# An antibody Fv against the loops of a bacterial lipoprotein

The binder covers a surface of a bacterial lipoprotein made mostly of loops, with some helix and strand, where charged side chains lie among asparagines and aromatic rings.

Target: MGSSAGNMPPTVKVAGGTLTDPQGLTLYTFDRDTAGKSACNGGCATNWPPLMAAPGTSAMGDYSVITRDDGAKQWAYRGKPLYRFSKDAKPGERTGDNFNNAWHAATP

Starting Fv: VH: QVQLVESGGGVVQPGRSLRLSCAASGFTFSDHSMHWVRQAPGKGLEWVAVIWGGSGRTYSVDSVKGRFTISRDNSKNTLFLQMNSLRAEDTAVYYCAKELLGEYGGNYMDVWGQGTTVTVSS VL: QSVLTQPPSVSAAPGQKVTISCSGSSSISEGYHFSWYQQLPGTAPKLLIYDDNKRPSGIPDRFSGSKSGTSTTLGITGLQTGDEADYYCGTFDNSLKQVVFGGGTKLTVL

All structures and outcomes here are computed rather than measured, with each effect inferred from a model of the complex. Binder residues are marked HC (heavy chain) or LC (light chain), and unmarked residues are the target's. Numbering runs sequentially along each chain. Each round mutates the baseline, the best design so far.

## HC CDR3 and LC CDR1

Q: What follows from HC glutamate 103 to glycine with HC tyrosine 104 to leucine?

A: Predicted affinity decreases sharply. In the baseline, HC Glu103 rests on Gly43, and HC Tyr104 lies against Asn47, Lys87 and Phe99. The variant cannot be placed reliably, so lost packing is only a plausible explanation.

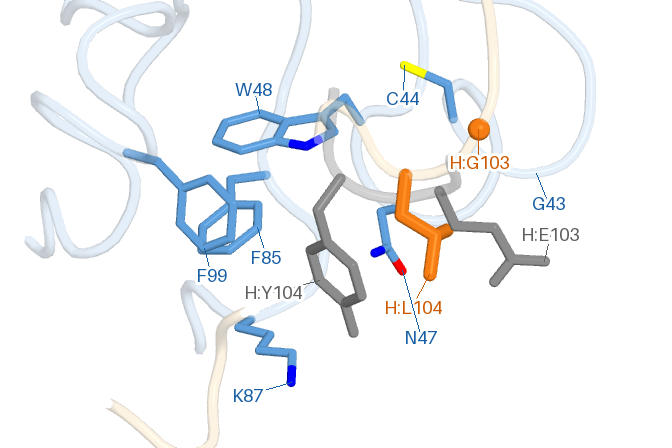
HC glutamate 103 to glycine and HC tyrosine 104 to leucine (old gray, new orange), with target Gly43, Asn47 and Phe99 in blue. Throughout, dashed lines are the polar contacts of just the one model drawn; the discussion ignores those that don't recur across predictions.

Q: How about HC histidine 32 to aspartate with LC histidine 33 to asparagine?

A: This better predicted binder becomes the baseline. HC position 32, in CDR1, has no steady contact before or after. LC position 33 leaves Phe99, and LC Tyr32 loses its hold on Asn100, so the contacts do not explain the gain.

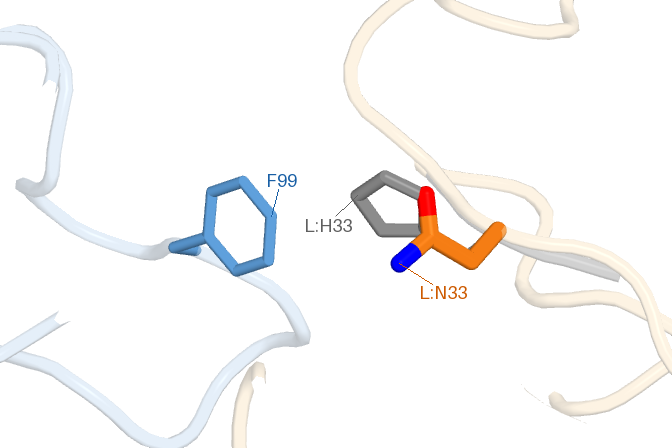
LC histidine 33 to asparagine, beside target Phe99.

## HC CDR2 and its neighbouring loops

Q: What do HC tyrosine 59 to serine and HC asparagine 107 to threonine do?

A: The pair underperforms in silico. HC Tyr59 leans on Asn101, which the shorter serine hardly reaches, while HC position 107 only grazes the target either way. HC CDR2 gains contacts with Asp31, but hydrogen bonds to Arg32 and Trp103 disappear elsewhere.

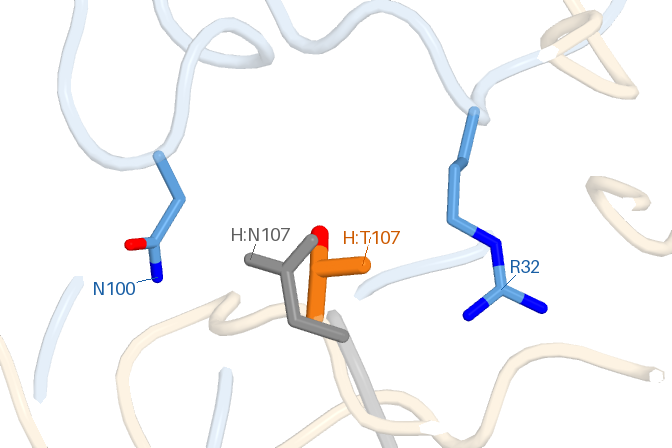
HC asparagine 107 to threonine, near target Arg32 and Asn100.

Q: And HC tyrosine 59 to glutamate with HC glutamate 103 to glutamine?

A: Predicted affinity decreases. Packing against Asn101 fades again, and HC Gln103 shifts from Gly43 onto Asn47, keeping its backbone hydrogen bond. New salt bridges to Asp31 and Arg32 apparently do not compensate.

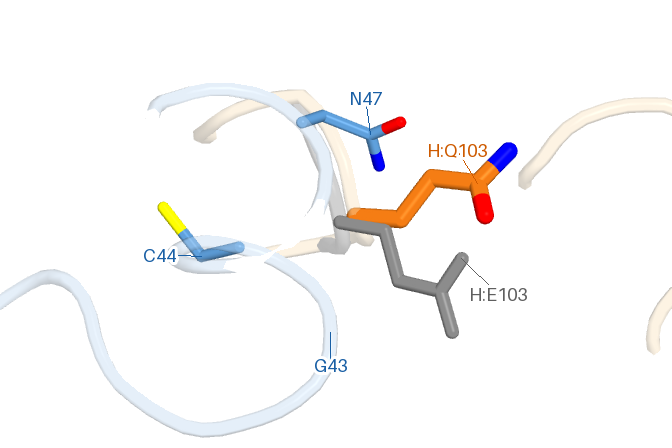
HC glutamate 103 to glutamine, near target Gly43 and Asn47.

Q: What comes of HC glutamate 103 to threonine with LC tyrosine 32 to leucine?

A: It is a much poorer predicted binder, with no dependable pose. LC Tyr32 only brushes Asn98 and Asn100 in the baseline, whereas HC Glu103 engages the helical Gly43 and Asn47. Either mutation could contribute.

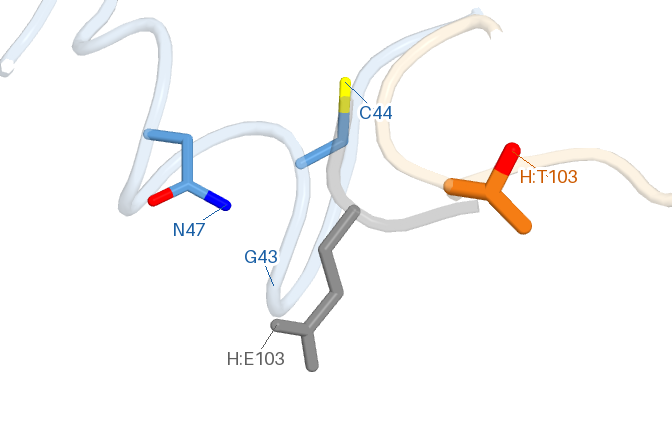
HC glutamate 103 to threonine, overlaid on the baseline pose by target Gly43 and Asn47.

Q: How does HC glycine 54 to tyrosine fare with HC glutamate 103 to valine?

A: The pair is predicted to destabilize the complex greatly, and its placement is uncertain. HC Gly54 skims the target loop from Asp31 to Thr34, where a ring may not fit. Valine, branched near the backbone like threonine, may also constrain HC CDR3.

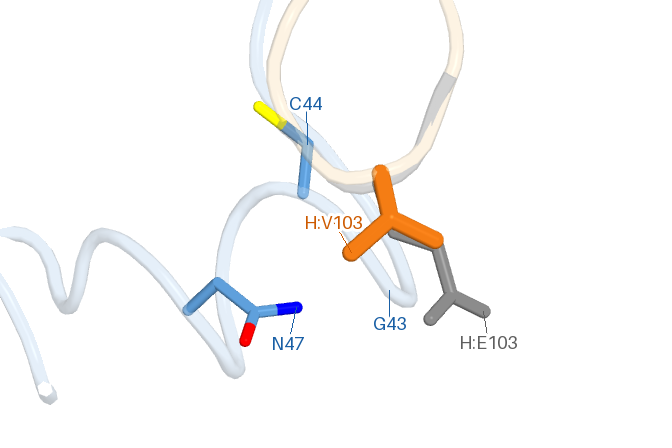
HC glutamate 103 to valine, near target Gly43, Cys44 and Asn47.

Q: What about HC glutamate 103 to threonine with LC glutamine 98 to alanine?

A: Predicted affinity falls steeply, and no trustworthy pose emerges. LC Gln98, in CDR3, has no consistent target contact to lose, which casts suspicion on the threonine.

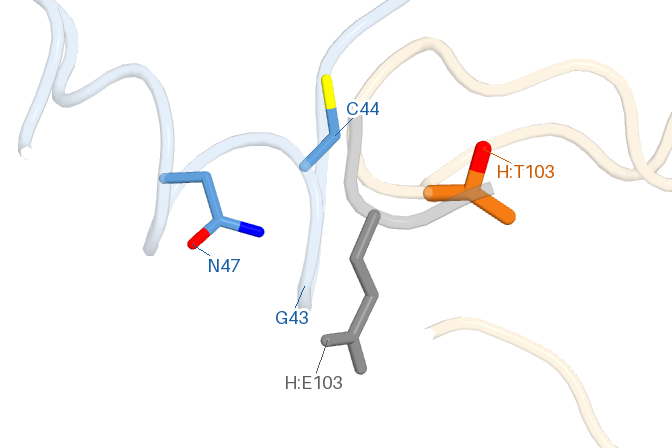
HC glutamate 103 to threonine, near target Gly43, Cys44 and Asn47.

Q: What if HC tryptophan 52 to serine accompanies LC glutamine 98 to alanine?

A: Predicted affinity increases greatly, and both mutations enter the baseline. HC Trp52 spreads over Asp31, Arg32, Asn101 and Ala102, while serine touches only Asp31. HC Arg57 now packs against Asp31 and forms a salt bridge with it, despite approaching the like-charged Lys80. Removing the bulky ring may let this pair meet, though LC Ala98, which grazes Asn101, could also matter.

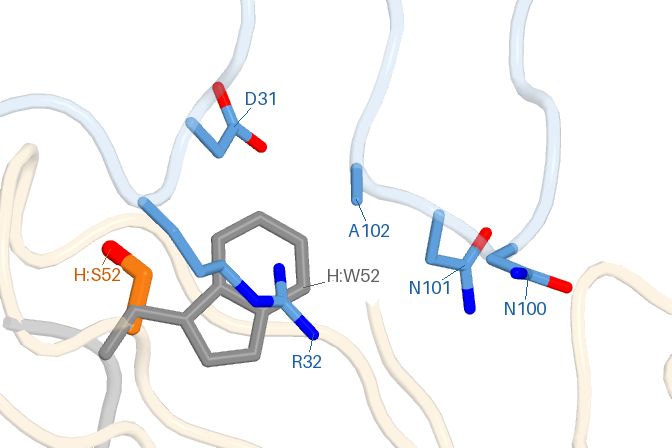
HC tryptophan 52 to serine, near target Asp31, Arg32 and Asn101.

## Around target Asp31, Phe99 and Asn100

Q: What is the effect of HC arginine 57 to tyrosine with HC tyrosine 104 to isoleucine?

A: The variant underperforms badly in silico. HC Tyr57 hydrogen-bonds to Asn98 and Asn101 but has no charge to pair with Asp31. HC Ile104 keeps Asn47 and Phe99 but loses Phe85, Lys87 and the hydrogen bonds to Asn47 and Trp48, probably for want of tyrosine's reach and polarity.

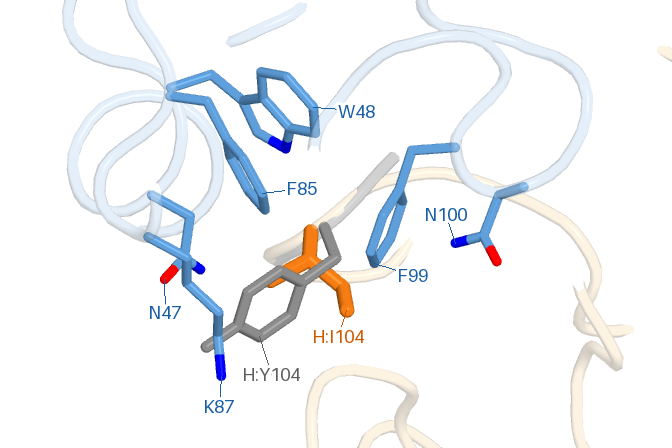
HC tyrosine 104 to isoleucine, among target Asn47, Phe85, Lys87 and Phe99.

Q: Where do LC tyrosine 32 to asparagine and LC phenylalanine 92 to tyrosine lead?

A: They give a far poorer predicted binder. LC Tyr92 stays against Asn100 and Asn101 and adds hydrogen bonds to Asn98 and Asn101. However, LC position 32 loses Phe99 and HC Tyr104 loses Phe85, suggesting that the polar gains cannot replace aromatic packing.

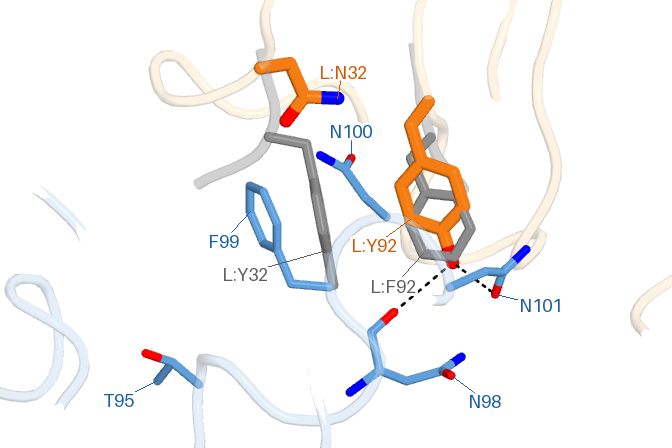
LC tyrosine 32 to asparagine and LC phenylalanine 92 to tyrosine, along target Asn98 to Asn101.

Q: How about HC serine 55 to histidine with HC asparagine 107 to serine?

A: Predicted affinity drops substantially. HC position 55 loses its backbone hydrogen bond with Asp31. The amide-bearing HC Asn107 bonds to both the backbone and side chain of Asn100, which serine scarcely touches. HC CDR3 finds other backbone bonds but gives up Phe85 and Lys87.

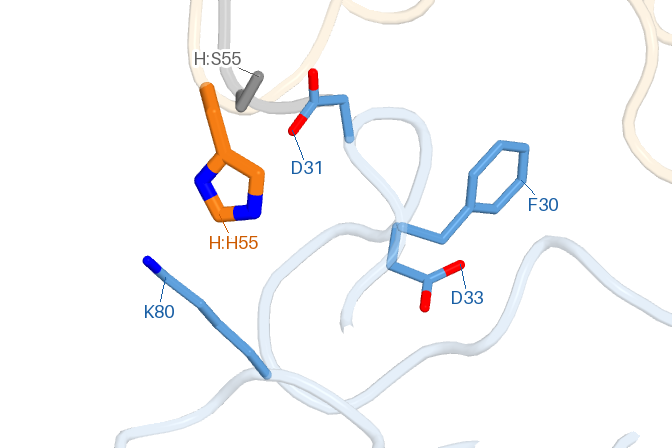
HC serine 55 to histidine, near target Asp31 and Asp33.

Q: And HC asparagine 107 to serine with LC phenylalanine 92 to tyrosine?

A: Strong destabilization is predicted. Both original residues lie against Asn100, so the pair may disturb the fit to that loop, but the model is too uncertain to show new contacts.

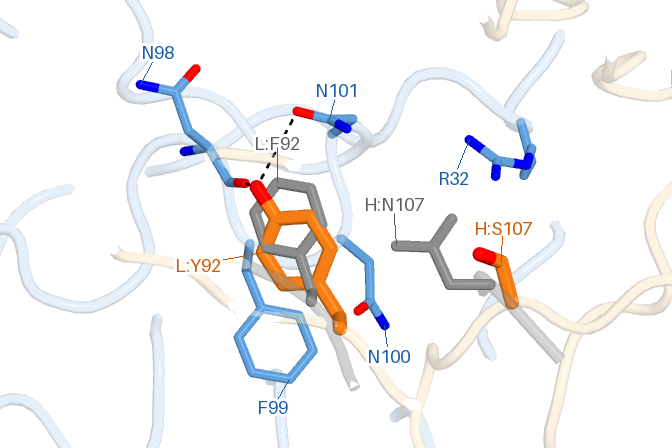
HC asparagine 107 to serine and LC phenylalanine 92 to tyrosine, near target Asn100 and Asn101.

Q: What happens with HC asparagine 107 to aspartate and LC tyrosine 32 to leucine?

A: This round underperforms by a wide margin in silico. HC Asp107 trades Asn100 for a salt bridge with Arg32, perhaps because its side chain cannot donate a hydrogen bond. LC Leu32 still meets Phe99, but bonds to Trp48 and Asn98 vanish elsewhere.

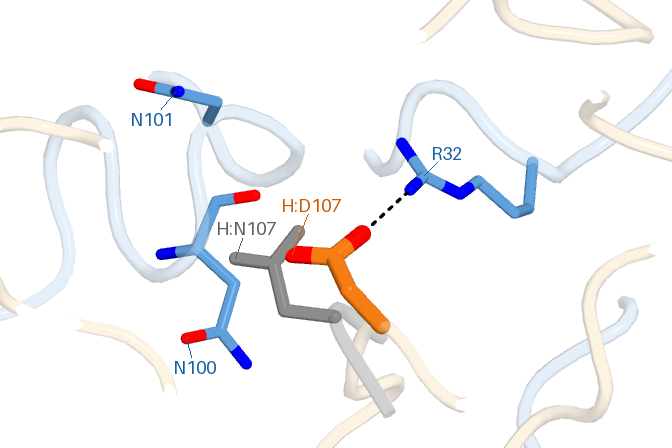
HC asparagine 107 to aspartate, near target Arg32 and Asn100.

Q: What do HC arginine 57 to lysine and HC glutamate 103 to threonine bring?

A: They bring a large decrease in predicted affinity. Lysine preserves the Asp31 salt bridge but loses arginine's packing and hydrogen bond with His104, so charge alone may not suffice. Threonine keeps the backbone bond to Asn47 but leaves Gly43.

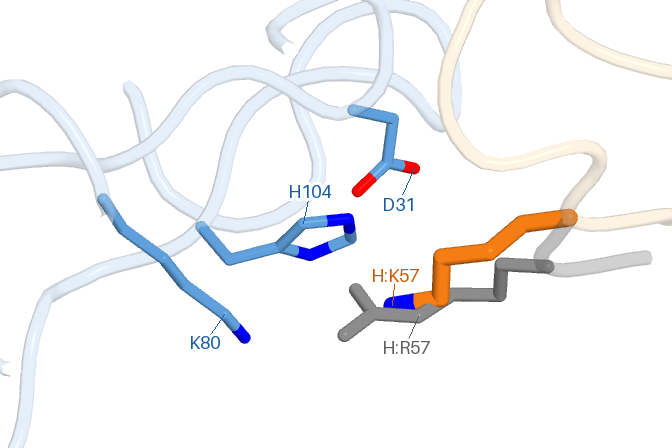
HC arginine 57 to lysine, near target Asp31, Lys80 and His104.

Q: How does HC serine 55 to aspartate fare with HC tyrosine 104 to glycine?

A: It is a poorer predicted binder. HC Asp55 pairs with Lys80 but puts negative charge beside Asp31, whose salt bridge with HC Arg57 breaks. HC Gly104 makes backbone bonds to Asn100 and Trp103, but all the ring's packing is gone.

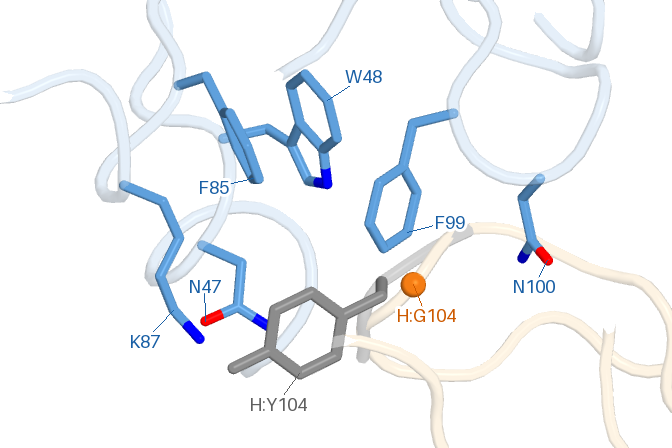
HC tyrosine 104 to glycine, among target Asn47, Phe85 and Phe99.

## The CDR1 loops and the middle of HC CDR3

Q: What follows from HC glutamate 103 to tyrosine with LC glycine 31 to leucine?

A: The pair outperforms the baseline in silico and is carried forward. HC Tyr103 retains both Gly43 and the backbone bond to Asn47. LC Leu31 exchanges glycine's backbone bond to Lys87 for packing against Phe85, Lys87, Thr95 and Phe99. Covering this partly nonpolar patch plausibly helps, though neither mutation is tested alone.

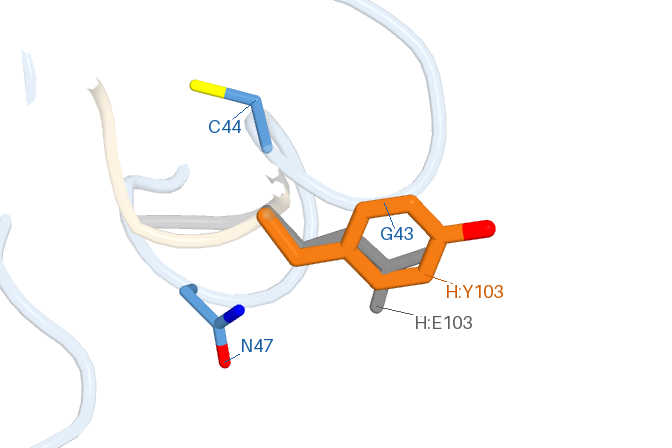
HC glutamate 103 to tyrosine, near target Gly43 and Asn47.

Q: What about HC serine 33 to threonine with HC glycine 105 to isoleucine?

A: Predicted affinity decreases sharply. HC position 33 only skims Arg32 either way. HC Ile105 presses against Asn47 and Phe99, replacing a backbone bond to Asn100. Its bulk may displace the loop, since HC Glu99 loses its Arg32 salt bridge, HC Leu101 leaves Phe30 and HC Tyr103 loses its bond to Asn47.

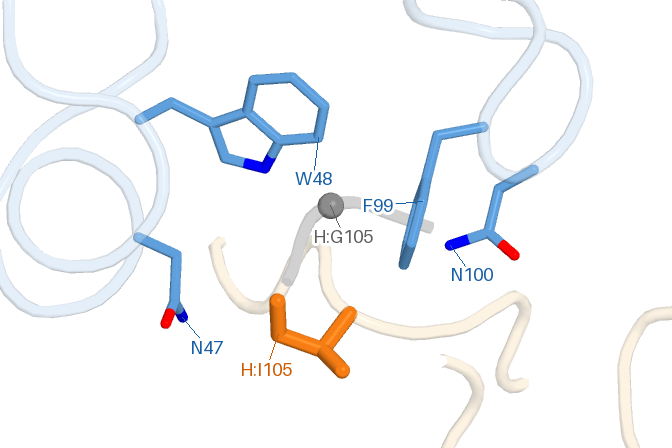
HC glycine 105 to isoleucine, with the old binder overlaid on the new pose, by target Asn47 and Phe99.

Q: And HC serine 33 to threonine with LC alanine 98 to serine?

A: Predicted affinity is essentially unchanged, and the baseline stays. HC Thr33 packs against Arg32 and hydrogen-bonds to it, but HC Asp31 and HC Asp32 release it, apparently an even trade. LC position 98 still just brushes Asn101. This points to the isoleucine as the previous round's likely problem.

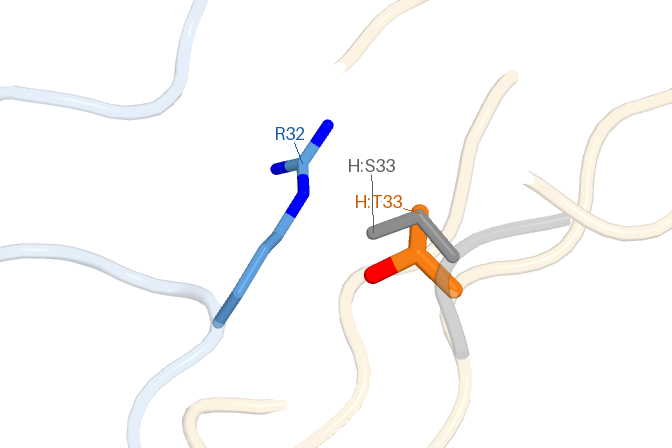
HC serine 33 to threonine, beside target Arg32.

## The whole interface

The best design, a far better predicted binder than the start, carries HC Asp32, HC Ser52, HC Tyr103, LC Leu31, LC Asn33 and LC Ala98. Its interface is modelled with confidence.

Final Fv: VH: QVQLVESGGGVVQPGRSLRLSCAASGFTFSDDSMHWVRQAPGKGLEWVAVISGGSGRTYSVDSVKGRFTISRDNSKNTLFLQMNSLRAEDTAVYYCAKELLGYYGGNYMDVWGQGTTVTVSS VL: QSVLTQPPSVSAAPGQKVTISCSGSSSISELYNFSWYQQLPGTAPKLLIYDDNKRPSGIPDRFSGSKSGTSTTLGITGLQTGDEADYYCGTFDNSLKAVVFGGGTKLTVL

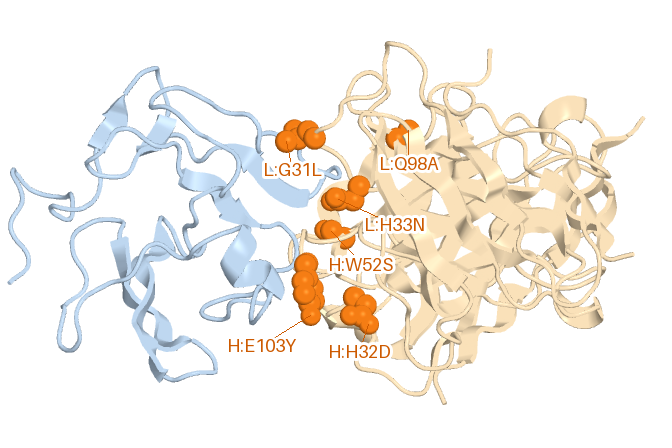
The final complex, with the target pale blue, the binder pale orange and side chains that differ from the start as orange spheres.

The predictions favor complementary charges at the target's Asp31 and Arg32. Arginine at HC 57 pairs with Asp31 and also reaches His104, with small serines at HC 52 and HC 55 nearby. Acidic side chains at HC 32 and HC 99 meet Arg32.

Over Phe85, Lys87 and Phe99, they favor aromatic and nonpolar packing from HC Tyr104, LC Leu31 and LC Tyr32. HC 103 suits tyrosine or glutamate, both of which reach Gly43. Along Asn100 and Asn101, the preferred partners are glycine at HC 105, an amide at HC 107 and the rings of HC Tyr59 and LC Phe92.

The models disfavor glycine, threonine or valine at HC 103, smaller residues at HC 104, bulk at HC 52 or HC 105, and acid beside the target's Asp31. Because every round pairs mutations, these preferences for single positions remain inferences.